The target was a nitroreductase family deazaflavin-dependent oxidoreductase from a Gammaproteobacteria bacterium.

Target sequence: MHMMISMLTITVTKMKLPEPLFVIINPVMRLVLSSPLHFVASRSLLLMRYRGRRSGIWRTTPLRYVEDGDVFRCFSSRNTQWWRNLEDGAQVTLTVRGKRVDCEAAVVTDQARARALLAAYLEQFPQDAAYHEVSLTPNRQPDPASLERAAANSVVVEARP

Starting binder: DEFDLAEYLEAVSEVGFDPEELQEKLDEFIEEHGGKPTLAQLVDFIDDFLLKESYENPGLNAN

Co-folded model of the target and the binder:
């Protein structure tokens, strides 16, 4: 509680919004932008709450996602560890646009499918390409040769309600 | 479908990002935009900061 309150207080106190933004943004939205409540406004990041398979401790990680029907697809590098808790499937709780969704999440194991999903994701979010060591073309699209090399070091997780 | 602020704050506390780092980078971002970033730019900036934590924060990536 103290750390969360301190984080909210520090963020809110220190973030000064420009004057034109004050005209179109109410005080609640300013709090959202400067606080953990930002996830109510975000259209592309979710929080995933998962249980550590060794520790049993619940943890939460922010992730970029792509929504396809009722499936949420999340992406990471194999150098991270959070996805390892989901290799055999696990129950997770997602926070998506301010709503809690209980899901079963699992790593996509088919390499060809994972590569295709990664490509589609980076076409939509080219700013994320560097995390996957994928180069962009001048048109800000993932370079196919770079993507082919990077797919082996990337992870795709699908979460289903 | 109810939003639960307390549950949200608990979930975010488990992420473990450094609030001083976020404030410092946010001040830099606002300055780079002449003190007048748009709402969409602010949301994108915070998204990018938090996403970076998921890839790079060693405390987040323990089993």

All structures and effects on binding described here were computed predictions, not measurements.

Once L50W+L60F was made, the binder was predicted to grip the target more tightly than the starting design, and this variant became the parent. In a shifted pose, binder W50 in helix 3 kept the leucine's contact with target F39 but lost P62. In the C-terminal loop, F60 packed on target T61, where L60 had made a backbone hydrogen bond to Y50. Larger aromatic surfaces may have helped, though neither substitution was isolated.

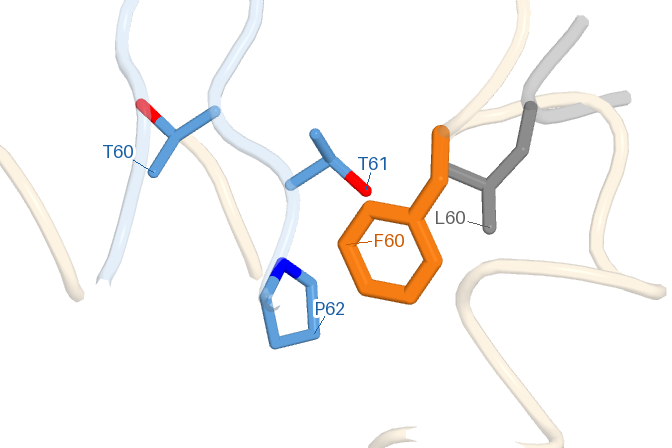
L60F beside target T60, T61 and P62, with the old side chain gray, the new one orange and target residues blue. Throughout, dashed lines are the polar contacts of just the one model drawn; some don't hold up in repeat predictions, and the text doesn't count them.

Predicted engagement of the target by the Y55V variant waned sharply. Binder Y55, in helix 3, had rested against target Y131, whereas valine made no lasting contact. The short, branched side chain probably could not reach the aromatic partner.

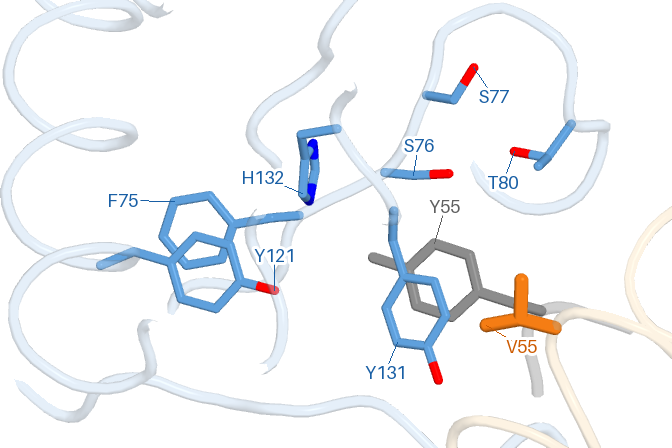
Y55V with target S76, S77, T80, Y131 and H132.

Introducing N63L was predicted to raise binding, and the substitution was carried forward. The binder's terminal asparagine had packed on target R54 and hydrogen-bonded to Q81 and the backbone of R53 through S55. Leucine kept the R54 contact and the bonding to S55 while packing on Q81 and R84. The aliphatic stems of these polar residues apparently suited a hydrophobic neighbor.

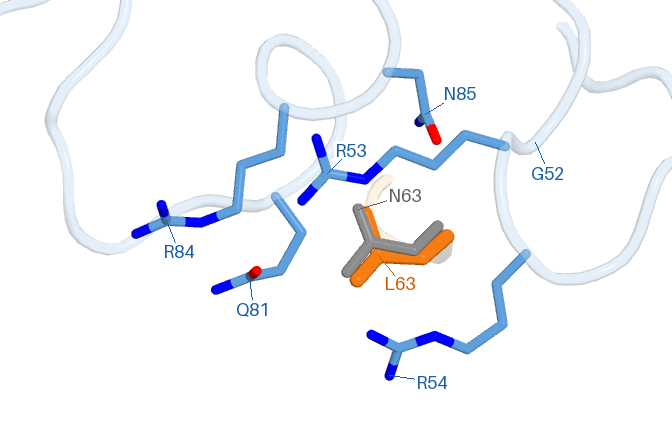
N63L with target R53, R54, Q81 and R84.

The D47A+A62E variant was expected to bind far less tightly than the parent. Binder D47, in helix 3, had hydrogen-bonded to target H38, S42 and S44; alanine kept only the packing on L45. In the binder's tail, E62 formed a salt bridge with target R59, which A62 had packed against, but the backbone bond to N85 disappeared. Losing the aspartate's polar network was a plausible cause, although the two effects were not separated.

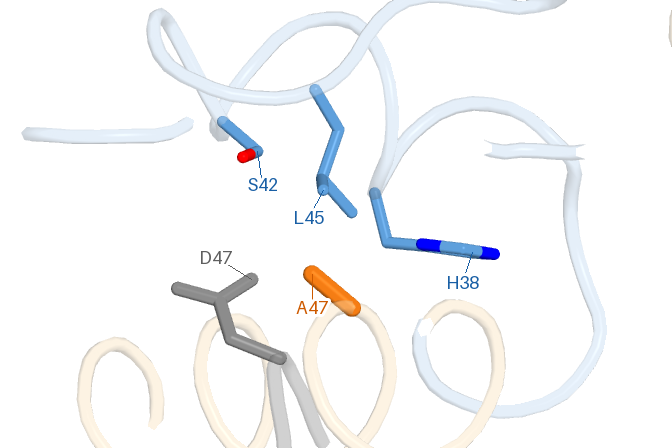
D47A with target H38, S42 and L45, the old binder overlaid on the new pose.

With W50L+Y55W in place, the binder was predicted to hold the target more loosely than the parent. Binder L50 stayed on target F39 and exchanged P62 for L45. W55 kept the tyrosine's packing on target S76, T80 and Y131 and added S77, but touched H132 without hydrogen-bonding to it. Either the missing bond or the smaller residue at position 50 could have been responsible.

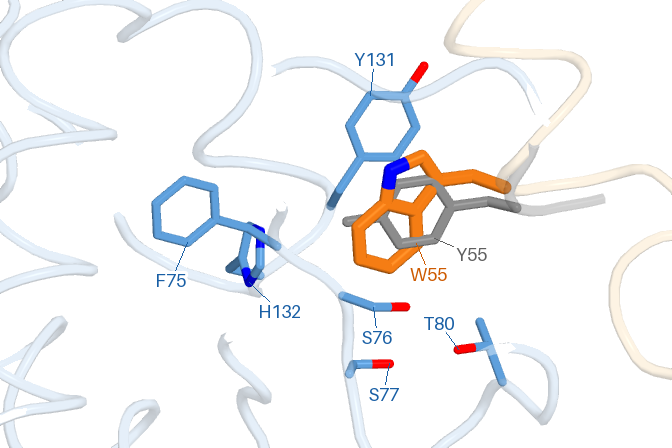
Y55W with target S76, S77, T80, Y131 and H132.

Modelled engagement by the P37K+A62L variant fell steeply, and the pose changed. Binder P37, in the loop before helix 3, had made no lasting contact, while K37 formed a backbone hydrogen bond with target V23. Binder residue 62 left target R59 and N85 and, as leucine, lay against F39, L47, T60 and P62. This hydrophobic patch may have drawn the tail away from its earlier seat, though removing the proline could also have contributed.

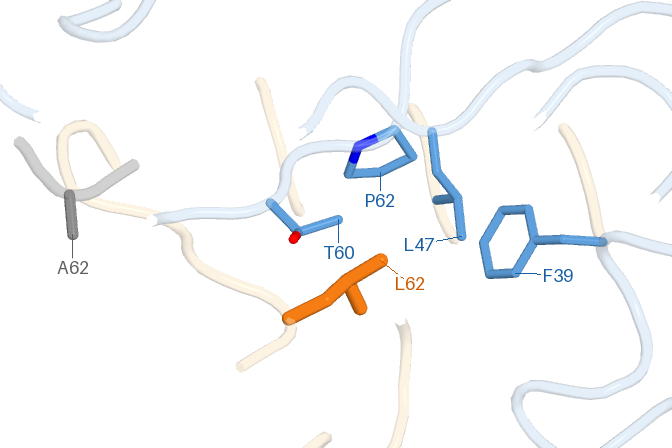
A62L with target F39, L47, T60 and P62, the old binder overlaid on the new pose.

Introducing V43I was predicted to leave binding essentially intact, and the parent was retained. Both side chains, on binder helix 3, packed against target H38 and A41. The binder also gained contacts with target V23, but these and the extra methylene brought no clear benefit.

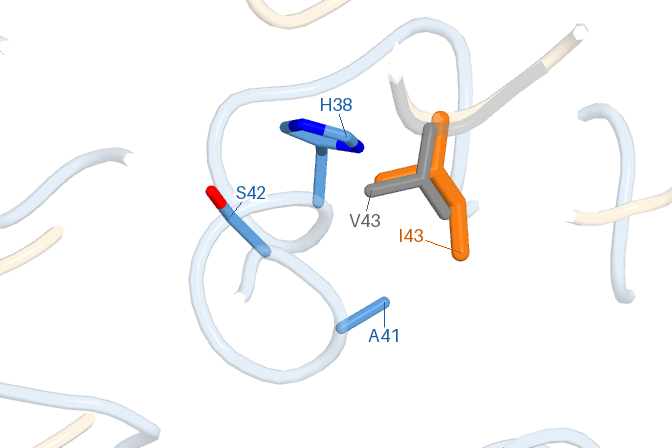
V43I with target H38, A41 and S42.

The L51N variant was expected to bind much less tightly than the parent, and no reliable pose emerged for it. Binder L51, in helix 3, had packed on target R64, D128 and Y131. Despite the nearby charges, the site probably called for a nonpolar group against the ring and side-chain stems, which an amide would supply poorly.

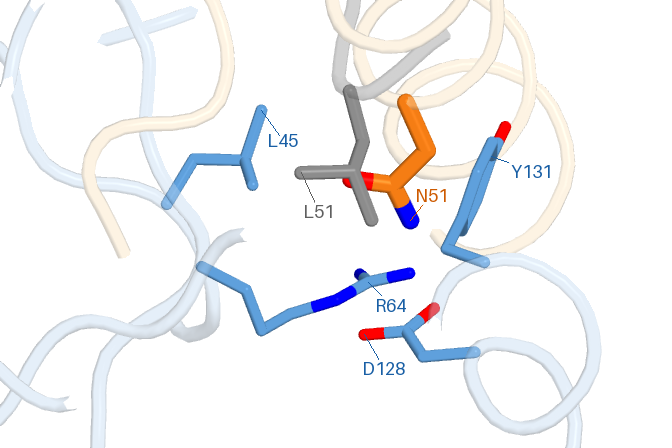
L51N overlaid on the parent's pose, with target L45, R64, D128 and Y131.

Once L26V+V43I was made, the predicted grip was tighter than the parent's, and both substitutions were kept. Binder residue 26, in helix 2, moved from target R30 to S34, while binder I30 came to pack on R30. I43 kept target H38 and traded A41 for L33, and binder Y8 gained a hydrogen bond to the backbone of target F39. Because V43I alone had been neutral, the gain likely came from L26V or from the pairing, perhaps by letting the helices settle differently.

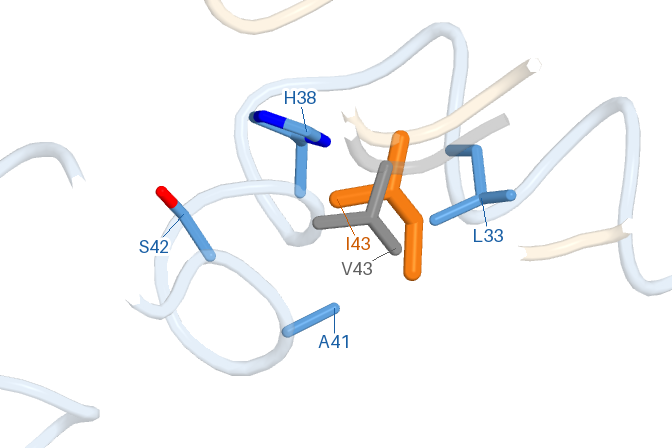
V43I with target L33, H38, A41 and S42.

Computed engagement by the D1E+Y8L variant dropped sharply, with a shift in pose. Neither acid at the binder's N terminus held a contact. Binder Y8, in helix 1, had hydrogen-bonded to the backbone of target P36, L37, F39 and V40 and packed on L37, F39, V40, T95 and G98. L8 merely grazed target V28, and binder E14 lost its bonds to target R49 and T60. The tyrosine seemed the likelier source of the loss.

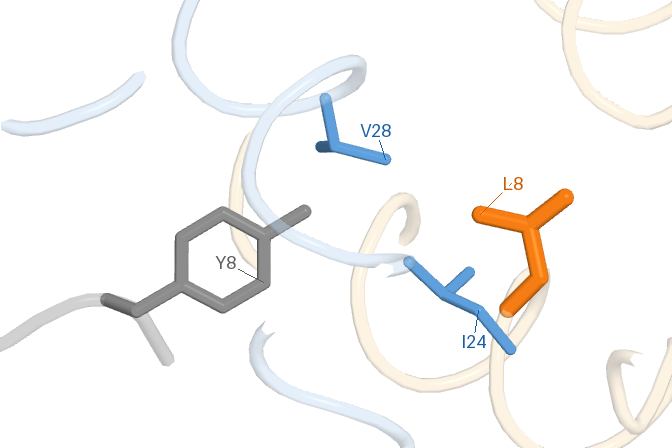
Y8L with target I24 and V28, the old binder overlaid on the new pose.

Introducing Y8L alone was predicted to lower binding greatly, and the complex could not be placed with confidence. This substitution was therefore sufficient for a large loss without D1E. Leucine kept hydrophobic character but lacked both the flat ring and the hydroxyl that could bond to the target backbone around P36 to V40.

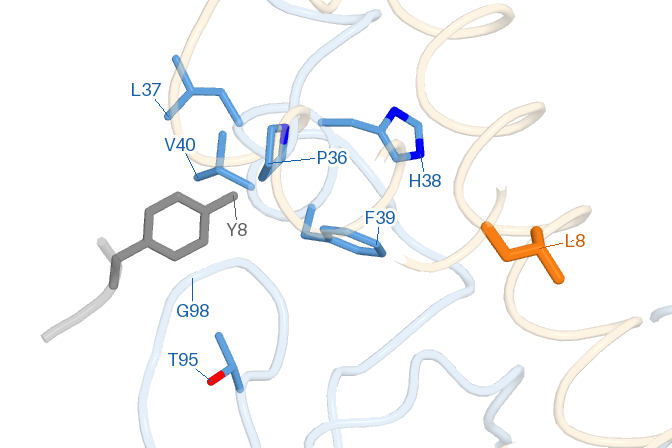
Y8L overlaid on the parent's pose, with target P36, L37, F39, V40, T95 and G98.

The N61Y variant, by the prediction, would bind less tightly than the parent. In the binder's tail, N61 had packed on target T80 and Q81 and hydrogen-bonded to the backbone of Q81 and W82. Tyrosine packed on target N79 and T80 without those bonds. A compact amide apparently fitted this stretch of backbone better than a bulky ring.

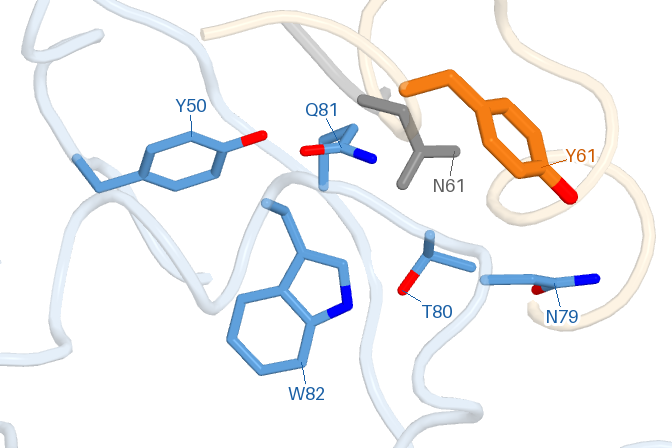
N61Y with target N79, T80, Q81 and W82.

With Y8L+A62V made, the binder was predicted to grip far more loosely than the parent. No dependable pose remained in which to follow binder Y8's former site or A62's contacts with target R59 and N85. Since Y8L had behaved this way by itself, the design said little about valine at position 62.

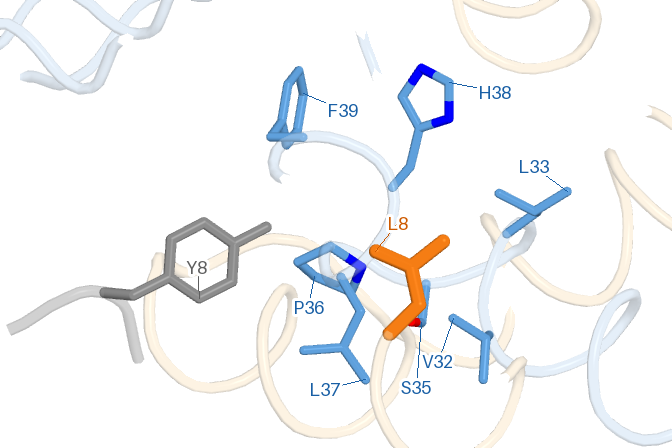
Y8L overlaid on the parent's pose, with target P36, L37, H38 and F39.

Predicted engagement by the Q23S+F60Y variant stayed about the same, and neither substitution was kept. In binder helix 2, Q23 had only brushed target R30, L31 and S34, whereas serine hydrogen-bonded to R30. Binder Y60 retained the backbone bond to target Y50 and the packing on T61, but lost the bond to T61 and the packing on T60 and P62. The changes may have offset each other, or each may have mattered little.

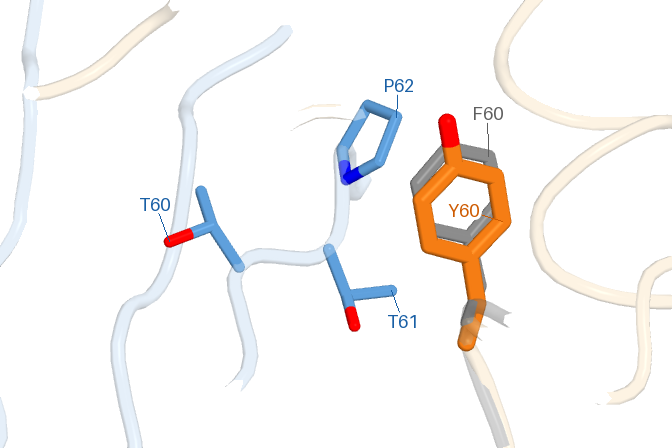
F60Y with target T60, T61 and P62.

Introducing E14R was predicted to reduce binding severely. Binder E14, in helix 1, had formed a salt bridge with target R49 and a hydrogen bond with T60. Arginine instead packed on target R59 and bonded to the backbone of W58. The pose shifted, and binder Y8 lost its bonds to target F39 and V40. Placing a positive charge beside R49 probably dislodged this part of the binder.

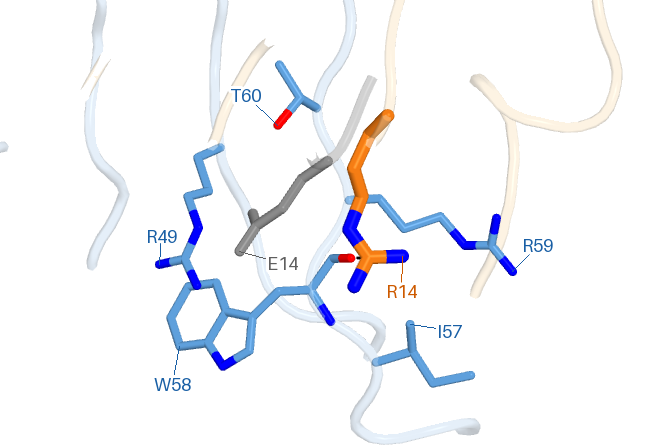
E14R with target R49, W58, R59 and T60.

The Y8R+S54A variant was expected to bind far less tightly than the parent. Binder R8 only skimmed target T95 and R100, giving up the tyrosine's packing and backbone bonds. In helix 3, A54 packed on target P62 just as serine had. The contacts thus pointed to position 8, where a flexible, charged side chain seemed no better a stand-in for tyrosine than leucine, although Y8R was not tested alone.

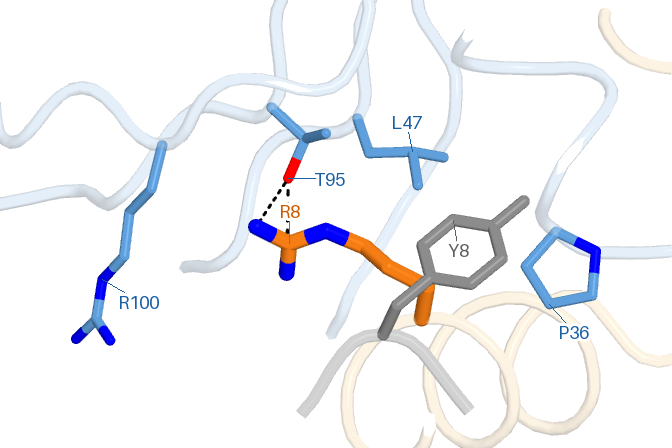
Y8R with target P36, L47, T95 and R100, the old binder overlaid on the new pose.

Once I43V+F60K was made, the modelled grip was looser than the parent's. Binder V43 kept target L33 and H38 and regained A41. K60 made only glancing contact with target Y50 and R59, losing the phenylalanine's backbone bonds and its packing on T60, T61 and P62. Several backbone bonds from binder Y8 also disappeared. Lysine was the likelier cause, as valine and isoleucine had earlier been interchangeable at position 43, but that comparison had been made without L26V.

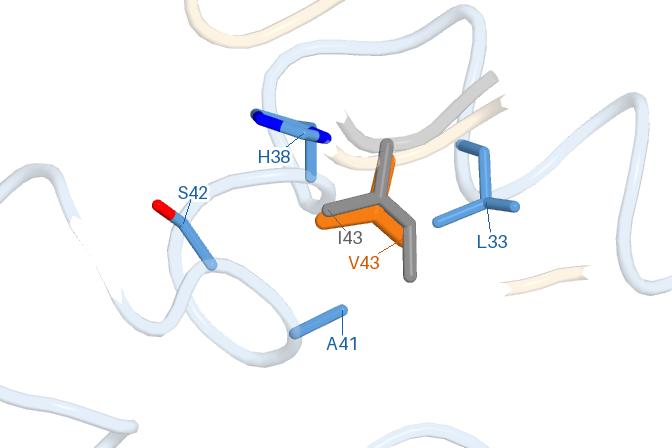
I43V with target L33, H38, A41 and S42.

The best design overall carried L26V+V43I+L50W+L60F+N63L. It had a confidently modelled interface and was predicted to bind far better than the starting binder.

Final binder: DEFDLAEYLEAVSEVGFDPEELQEKVDEFIEEHGGKPTLAQLIDFIDDFWLKESYENPGFNAL

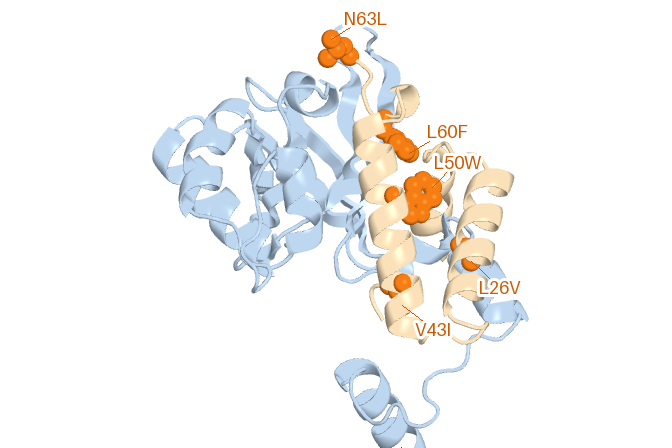
The whole final complex, with the target pale blue, the binder pale orange and side chains that differ from the start as orange spheres.

For this target, the predictions favored a binder anchored by helix 1, helix 3 and the C-terminal tail. Single substitutions gave the clearest support for five binder positions: tyrosine at 8 against the target's P36 to V40 backbone, glutamate at 14 facing target R49, leucine at 51 and tyrosine at 55 against target Y131, and asparagine at 61 bonding to the backbone of target Q81 and W82. Leucine was also favored over asparagine at 63, along target R54, Q81 and R84.

Paired substitutions suggested, less firmly, keeping aspartate at binder position 47 for target H38, S42 and S44, tryptophan at 50 for target F39, an aromatic ring at 60 for target T61, alanine at 62 and valine at 26. Position 43 accepted valine or isoleucine. The predictions argued against removing the tyrosine at 8, reversing the charge at 14, a polar amide at 51, a short side chain at 55 and a bulky ring at 61. New contacts did not reliably improve predicted binding when they came at the expense of established hydrogen bonds.